Interviewer: The target is a Nudix hydrolase domain-containing protein from Actinomycetes.

Target sequence: MKVAPVGVRESAIAMLSQWRAPDPAQDSLRHAVLAFLHARADACLRECEAGHITASTLVLDERGHVLLTLHPRLGRWVQLGGHCEDDHDIVAAALREATEESGIDNLLIDPELVAVHVHPVTCSLGVPTRHLDLQFVARAPAGAQITVSEESDDLQWWPPDALPPGTDHALRYLVDRAAQRA

Starting minibinder: SMTKEDKKRVKKLKKIAAKLPQLTTEGVQKQFRDGKLTLKEARALLAHAADYFEVYQTIKDIEQ

This is the structural model for those sequences.
């Protein structure tokens, strides 16, 4: 039997435990998400109605533009992401979702956690829950072609200093963090 | 630039923000490992930390 993290939950615990959060608000989110992960073995399954882990990725191109999707249920532009599946770790989950939603096969994901966010959401079955989102950055190779998925109303590159209307604090924060690491 | 009213609001928000990390910080993970947090308590900590993030970002918006 493997002794390394064998799934998304264990990799998320390990990552958050060792992560140097960039500010007090992020450190508070780190602690709260760790507490939830320890309290629930099913924390990475969408069936956990109390809340569950998600993974998302802000994809940057060579210009520093960010790839956002227009989410039909949220009605706003967000970074790429979704629920965990049979992924072998949290970074793999983030990369898989970003690949599926962008159509870019050769994204270069940075395995270092960038930010954490927690928000209430109503899932597709009308059940109120919370997404505990672990957020990453990836780079698209020059000339990468994007493909809008069936789950999205639109997919576009945006300048980081001219994000679409209705951008919330979480997206602004993530974009700012990504720019600082570039 | 910040007005007098903006400066007063930022001061109040910073006081609120300072309390949030102290109420939710280093004891939470230790408490969970040594004792029990109910699921309700864990969800309350999530909501608390999320509220702190929004206060922090609101302060940033006003000060810019």
């Amino acid at each position: 039997m493997k002794v390394a993290p064998v799934g998304v939950r264990e990799s998320a615990i390990a990552m958050l435990s060792q992560w140097r959060a960039p500010d007090p608000a992020q450190d508070s989110l780190r602690h709260a998400v760790l507490a939830f992960l320890h309290a629930r073995a099913d924390a990475c399954l969408r069936e956990c109605e109390a809340g569950h882990i998600t993974a998302s990725t802000l994809v940057l191109d060579e210009r520093g533009h960010v790839l956002l999707t227009l989410h039909p249920r949220l009605g706003r532009w967000v970074q790429l992401g979704g629920h965990c599946e049979d992924d072998h770790d949290i970074v793999a989950a983030a990369l898989r979702e970003a690949t599926e939603e962008s159509g870019i096969d050769n994204l270069l994901i940075d395995p270092e956690l960038v930010a954490v966010h927690v928000h209430p959401v109503t899932c597709s079955l009308g059940v109120p829950t919370r997404h505990l989102d672990l957020q990453f950055v990836a780079r698209a190779p020059a000339g990468a072609q994007i493909t809008v998925s069936e789950e999205s109303d639109d997919l576009q590159w945006w300048p980081p200093d001219a994000l679409p209307p209705g951008t919330d604090h979480a997206l602004r924060y993530l974009v700012d963090r990504a720019a600082q690491r570039a | 630039s910040m007005t007098k009213e903006d400066k007063k609001r930022v001061k109040k928000l910073k006081k609120i923000a300072a309390k949030l990390p102290q109420l939710t910080t280093e004891g939470v993970q230790k408490q969970f490992r040594d004792g029990k947090l109910t699921l309700k308590e864990a969800r309350a900590l999530l909501a608390h930390a999320a509220d702190y993030f929004e206060v922090y970002q609101t302060i940033k918006d006003i000060e810019q």

Designer: All structures and binding changes here are computed predictions, not measurements.

Interviewer: The first round swaps Q57F in the binder's second helix. What happens?

Designer: Predicted affinity is far lower. Binder Q57 rests against target H169 and Y173. Phenylalanine might seem suited to those rings, but the variant cannot be placed reliably on the target, so the contacts offer no explanation. The parent sequence stays.

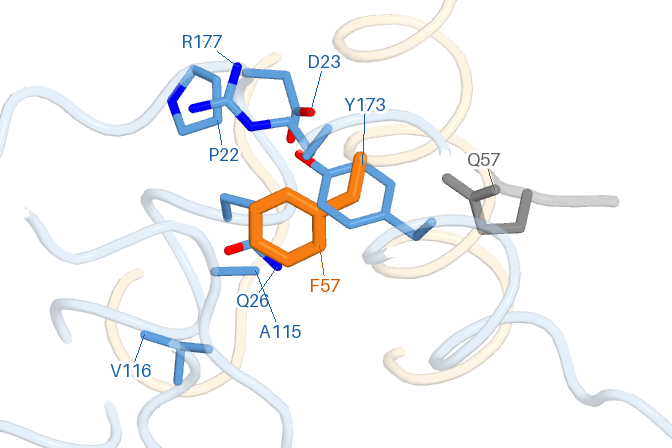
Q57F overlaid on the parent's pose near target D23, Q26 and Y173, with the old side chain gray, the new one orange and target residues blue. Each close-up shows one of several predicted models, with close polar atoms joined by dashes; some don't hold up in repeat predictions, and the text doesn't count them.

Interviewer: What about A42E, in the same helix?

Designer: It ranks better and becomes the parent sequence. Alanine touches target F36, whereas glutamate forms a salt bridge with target R40. Elsewhere, binder Q29, F32 and R33 gain contacts with target H31, F36 and A35, respectively, while some second-helix contacts drop away. The new charge pair is the likely benefit.

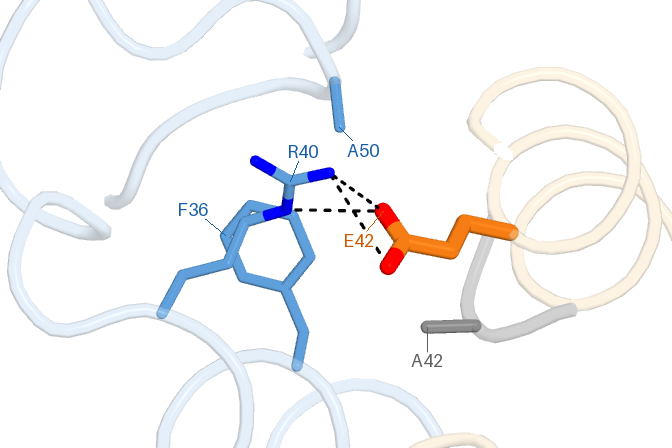
A42E with target F36, R40 and A50.

Interviewer: How does A49W fare, further along that helix?

Designer: It is far inferior by the score, so it is dropped. The alanine sits against target L29, but tryptophan meets target A32 instead. Binder L23 and T25 gain hydrogen bonds to target H31, while binder Q29 and R33 lose contacts along that target helix. The bulky ring probably forces the binder to sit differently.

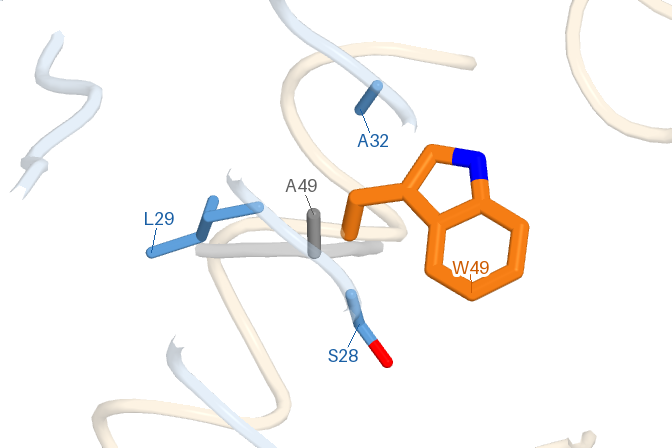
A49W with target S28, L29 and A32.

Interviewer: This round pairs R43Y with Q57F. What is the result?

Designer: The pair ranks worse, and neither swap is kept. Binder R43, in the second helix, touches target P128 and lies near the similarly charged target R130. Tyrosine removes that repulsion and lies against target T129 and R130. Position 57 trades target H169 for D23 and Y173. Meanwhile, binder L46 loses target R130 and binder Y56 loses target D23. This round alone cannot divide the blame.

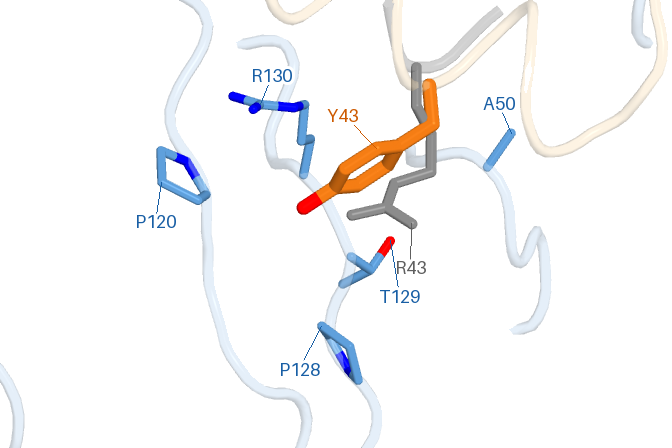
R43Y with target P128, T129 and R130.

Interviewer: And F53N with E54R, neighbors in the second helix?

Designer: Predicted affinity is much lower, leaving the parent sequence in place. Binder F53 nestles among target A25, L29, H169, A170 and Y173, and binder E54 hydrogen-bonds to target H169. The variant has no dependable bound arrangement. Losing the ring and reversing the charge could each hurt, but their effects are not separated.

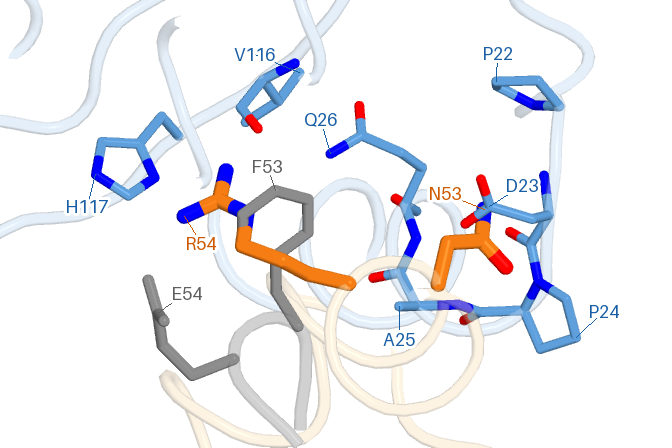
F53N and E54R overlaid on the parent's pose, with target P24, A25 and H117.

Interviewer: What does A50G do?

Designer: It ranks far worse and is discarded. Binder A50 only grazes target L29 and V118, yet with glycine no convincing complex emerges. Glycine is flexible and tends to destabilize helices, so the alanine may matter for holding the second helix in shape.

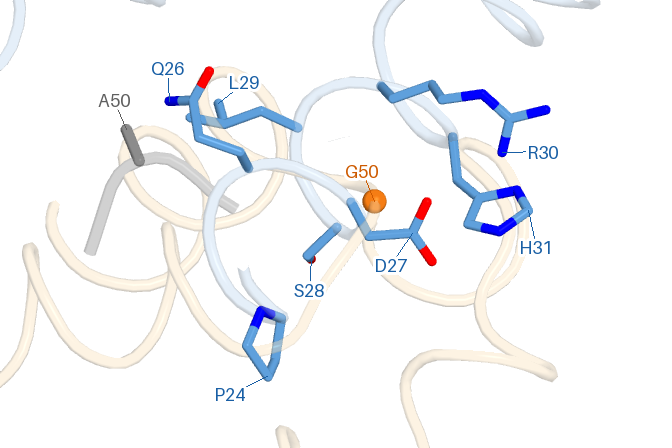
A50G overlaid on the parent's pose, with target S28, L29 and H31.

Interviewer: How about Q57F alone, now that the parent sequence carries E42?

Designer: The variant is inferior by the score and is not retained. Glutamine contacts target H169, and phenylalanine keeps that contact while adding target R172. Those contacts do not account for the decline.

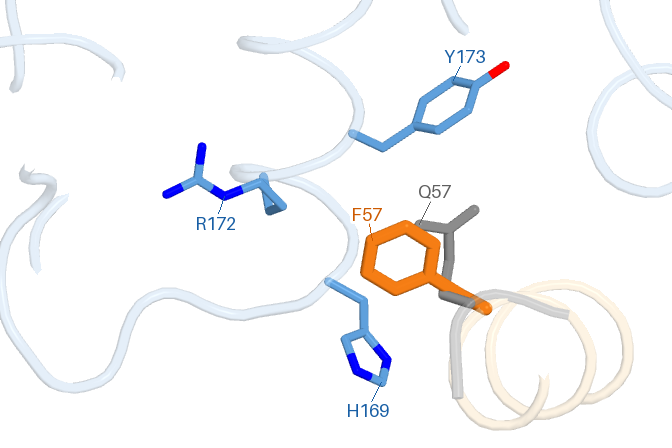
Q57F with target H169, R172 and Y173.

Interviewer: What comes of S1N, at the binder's amino terminus?

Designer: Predicted affinity is essentially unchanged, so serine stays. Neither residue makes lasting contact with the target, which probably explains the indifference. Binder L23 picks up target A32 without evident benefit.

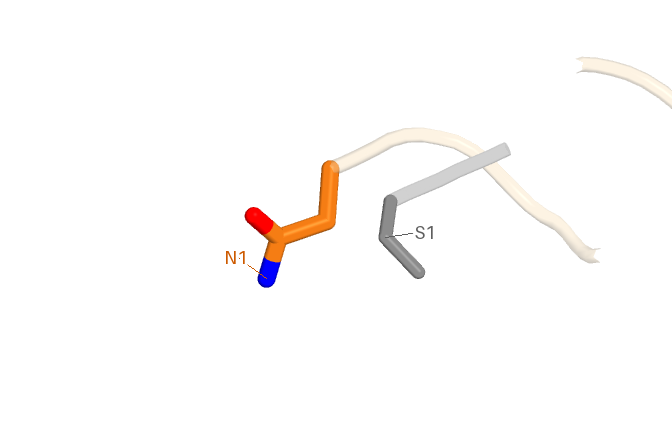
S1N, with no target residue close enough to draw.

Interviewer: And T58S, late in the second helix?

Designer: It ranks about level with the parent sequence, which stands. Threonine and serine both merely brush target H169, so the lost methyl group appears to contribute little. A new contact between binder T24 and target H31 brings no clear gain.

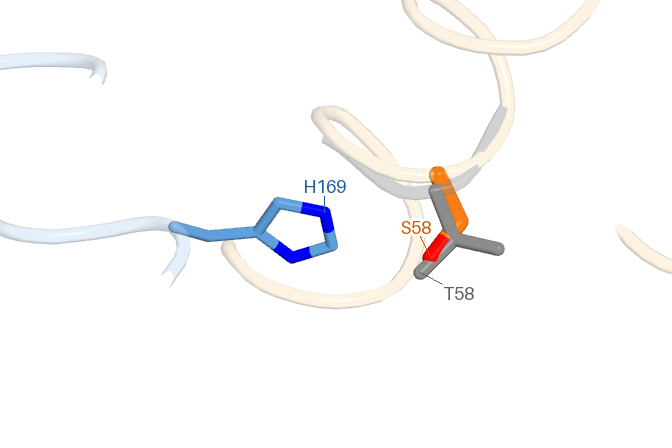
T58S with target H169.

Interviewer: Where does E54P land?

Designer: Far below the parent sequence by the score, so glutamate remains. Binder E54 both leans on target H169 and hydrogen-bonds to it, while the proline variant has no trustworthy placement. Proline cannot make that side-chain bond and also interrupts a helix's backbone hydrogen bonding. Either could explain the loss.

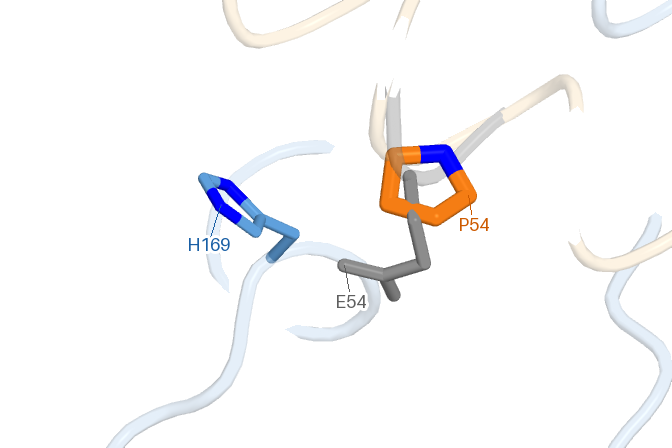
E54P with target H169.

Interviewer: This round combines F32I, in the first helix, with E54D. How does it do?

Designer: Predicted affinity is far lower, and both swaps are dropped. Binder F32 lies against target A35 and F36, whereas isoleucine only skims target A39. Aspartate keeps the hydrogen bond to target H169 but loses the packing of the longer glutamate. Binder R33 also loses target A35 and H38. Both swaps seem to loosen the fit, though neither is isolated.

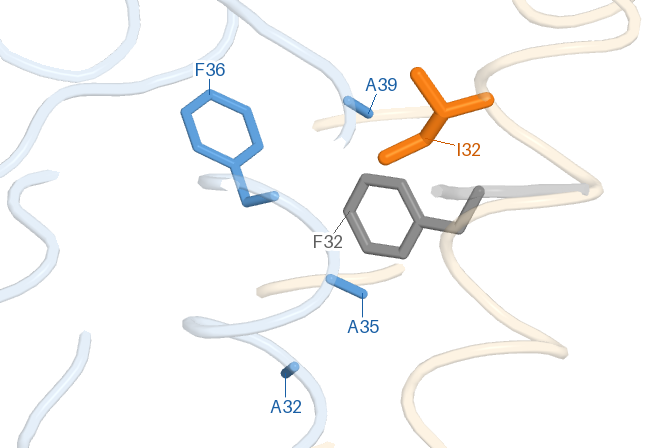
F32I with target A35, F36 and A39.

Interviewer: What about G35A together with Y56F?

Designer: They rank much worse and are not carried forward. Binder position 35, in the loop between helices, has no persistent target contact either way. In the second helix, binder Y56 touches target D23 and A25, but without its hydroxyl it keeps only A25. Binder F32 also loses target F36. The cause could be the missing hydroxyl, a loop that needs glycine's flexibility, or both.

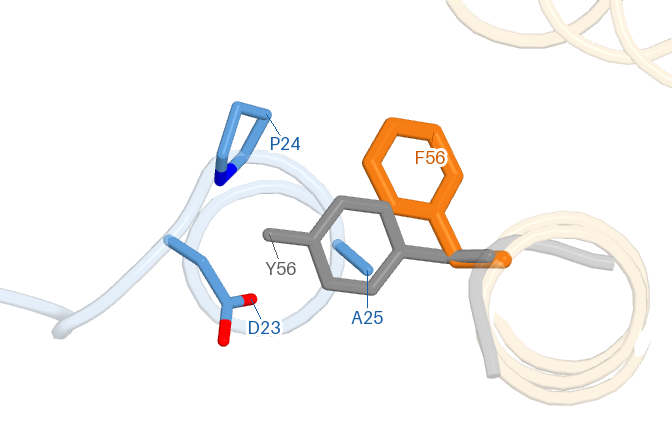
Y56F with target D23, P24 and A25.

Interviewer: How does A49L compare with the parent sequence?

Designer: It is inferior by the score, so alanine stays. Like tryptophan, leucine contacts target A32 instead of L29. Again binder T25 hydrogen-bonds to target H31, and binder Q29 and R33 lose contacts. This suggests a similar displacement, with a smaller penalty for the smaller side chain.

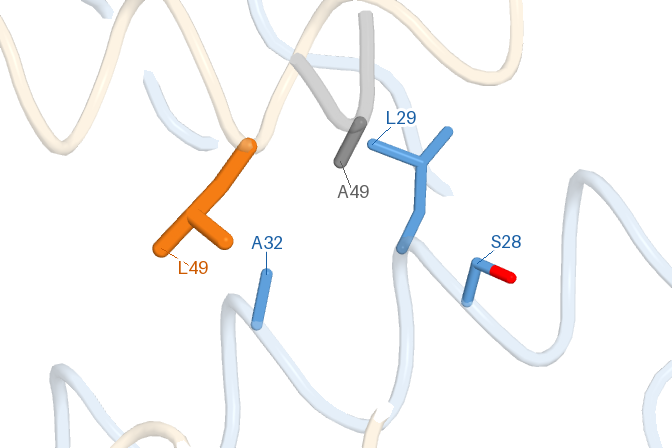
A49L with target S28, L29 and A32.

Interviewer: And R43S combined with A49I?

Designer: Predicted affinity is about the same, and the parent sequence is retained. Serine replaces the positive charge near target R130 with hydrogen bonds to it. Isoleucine keeps target L29 and adds S28. Binder L20 gains target P24 and A25, and binder P21 makes a backbone hydrogen bond to target S28, but binder Q29, F32 and R33 lose contacts. Isoleucine's shape may be tolerated, or the serine may offset its cost.

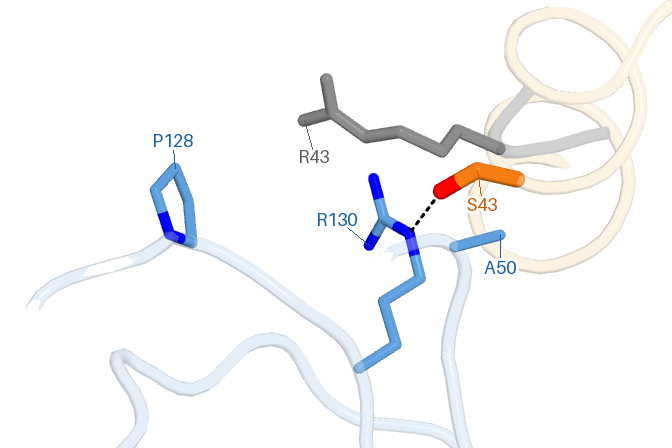
R43S with target A50, P128 and R130.

Interviewer: What happens with T24V, in the first helix, plus Q57F?

Designer: The pair ranks far better and becomes the parent sequence. Binder T24 has no stable target contact, whereas valine settles against target S28. Binder F57 keeps target H169 and adds the aromatic Y173. Binder V28 and L45 gain target H31 and A32, respectively, as binder Q29 and F32 give up contacts.

Q57F alone ranks worse on the same parent, so T24V makes the difference when F57 is present. Replacing threonine's hydroxyl with a methyl may seat the binder so that the ring fits. Whether T24V helps by itself is untested.

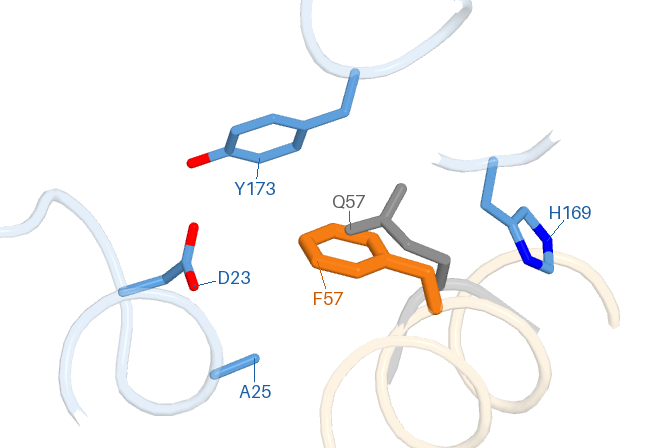
Q57F with target D23, A25, H169 and Y173.

Interviewer: Which design is best overall?

Designer: The one carrying T24V, A42E and Q57F. Its predicted affinity is far higher than the starting design's, and its interface is modelled with confidence.

Final sequence: SMTKEDKKRVKKLKKIAAKLPQLVTEGVQKQFRDGKLTLKEERALLAHAADYFEVYFTIKDIEQ

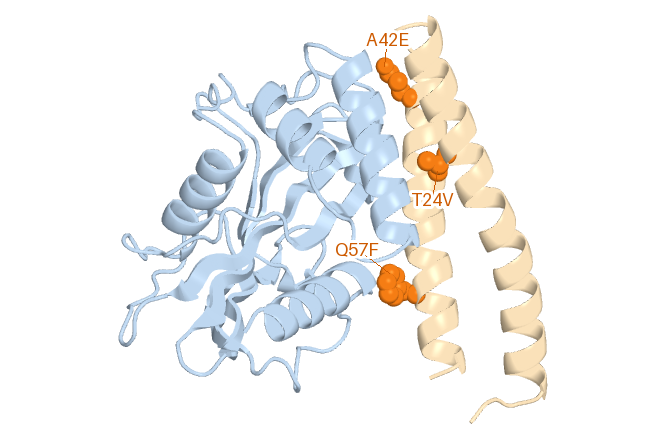
The final complex, with the target pale blue, the binder pale orange and the T24V, A42E and Q57F side chains as orange spheres.

Interviewer: What does this target want from a binder?

Designer: The predictions favor a largely nonpolar face on the binder's second helix. Aromatic F53 sits among target A25, L29, H117, H169, A170 and Y173. Binder Y52 and Y56 cover target P24 and A25, and binder L46 meets target F36, R130 and L132. From the first helix, small hydrophobic V24 and V28 lie along target S28, H31 and A35. Binder F57, against target H169 and Y173, is favored only alongside V24.

Around that face, they favor complementary polar groups, notably a glutamate at binder 42 for target R40. In the final model, binder R43 also pairs with target E49, and binder E54 and D61 hydrogen-bond to target H169.

On the binder, they favor keeping alanine at 49 and 50, and avoiding tryptophan or leucine at 49, glycine at 50 and proline at 54. They also disfavor the pairs F53N with E54R, F32I with E54D, G35A with Y56F, and R43Y with Q57F.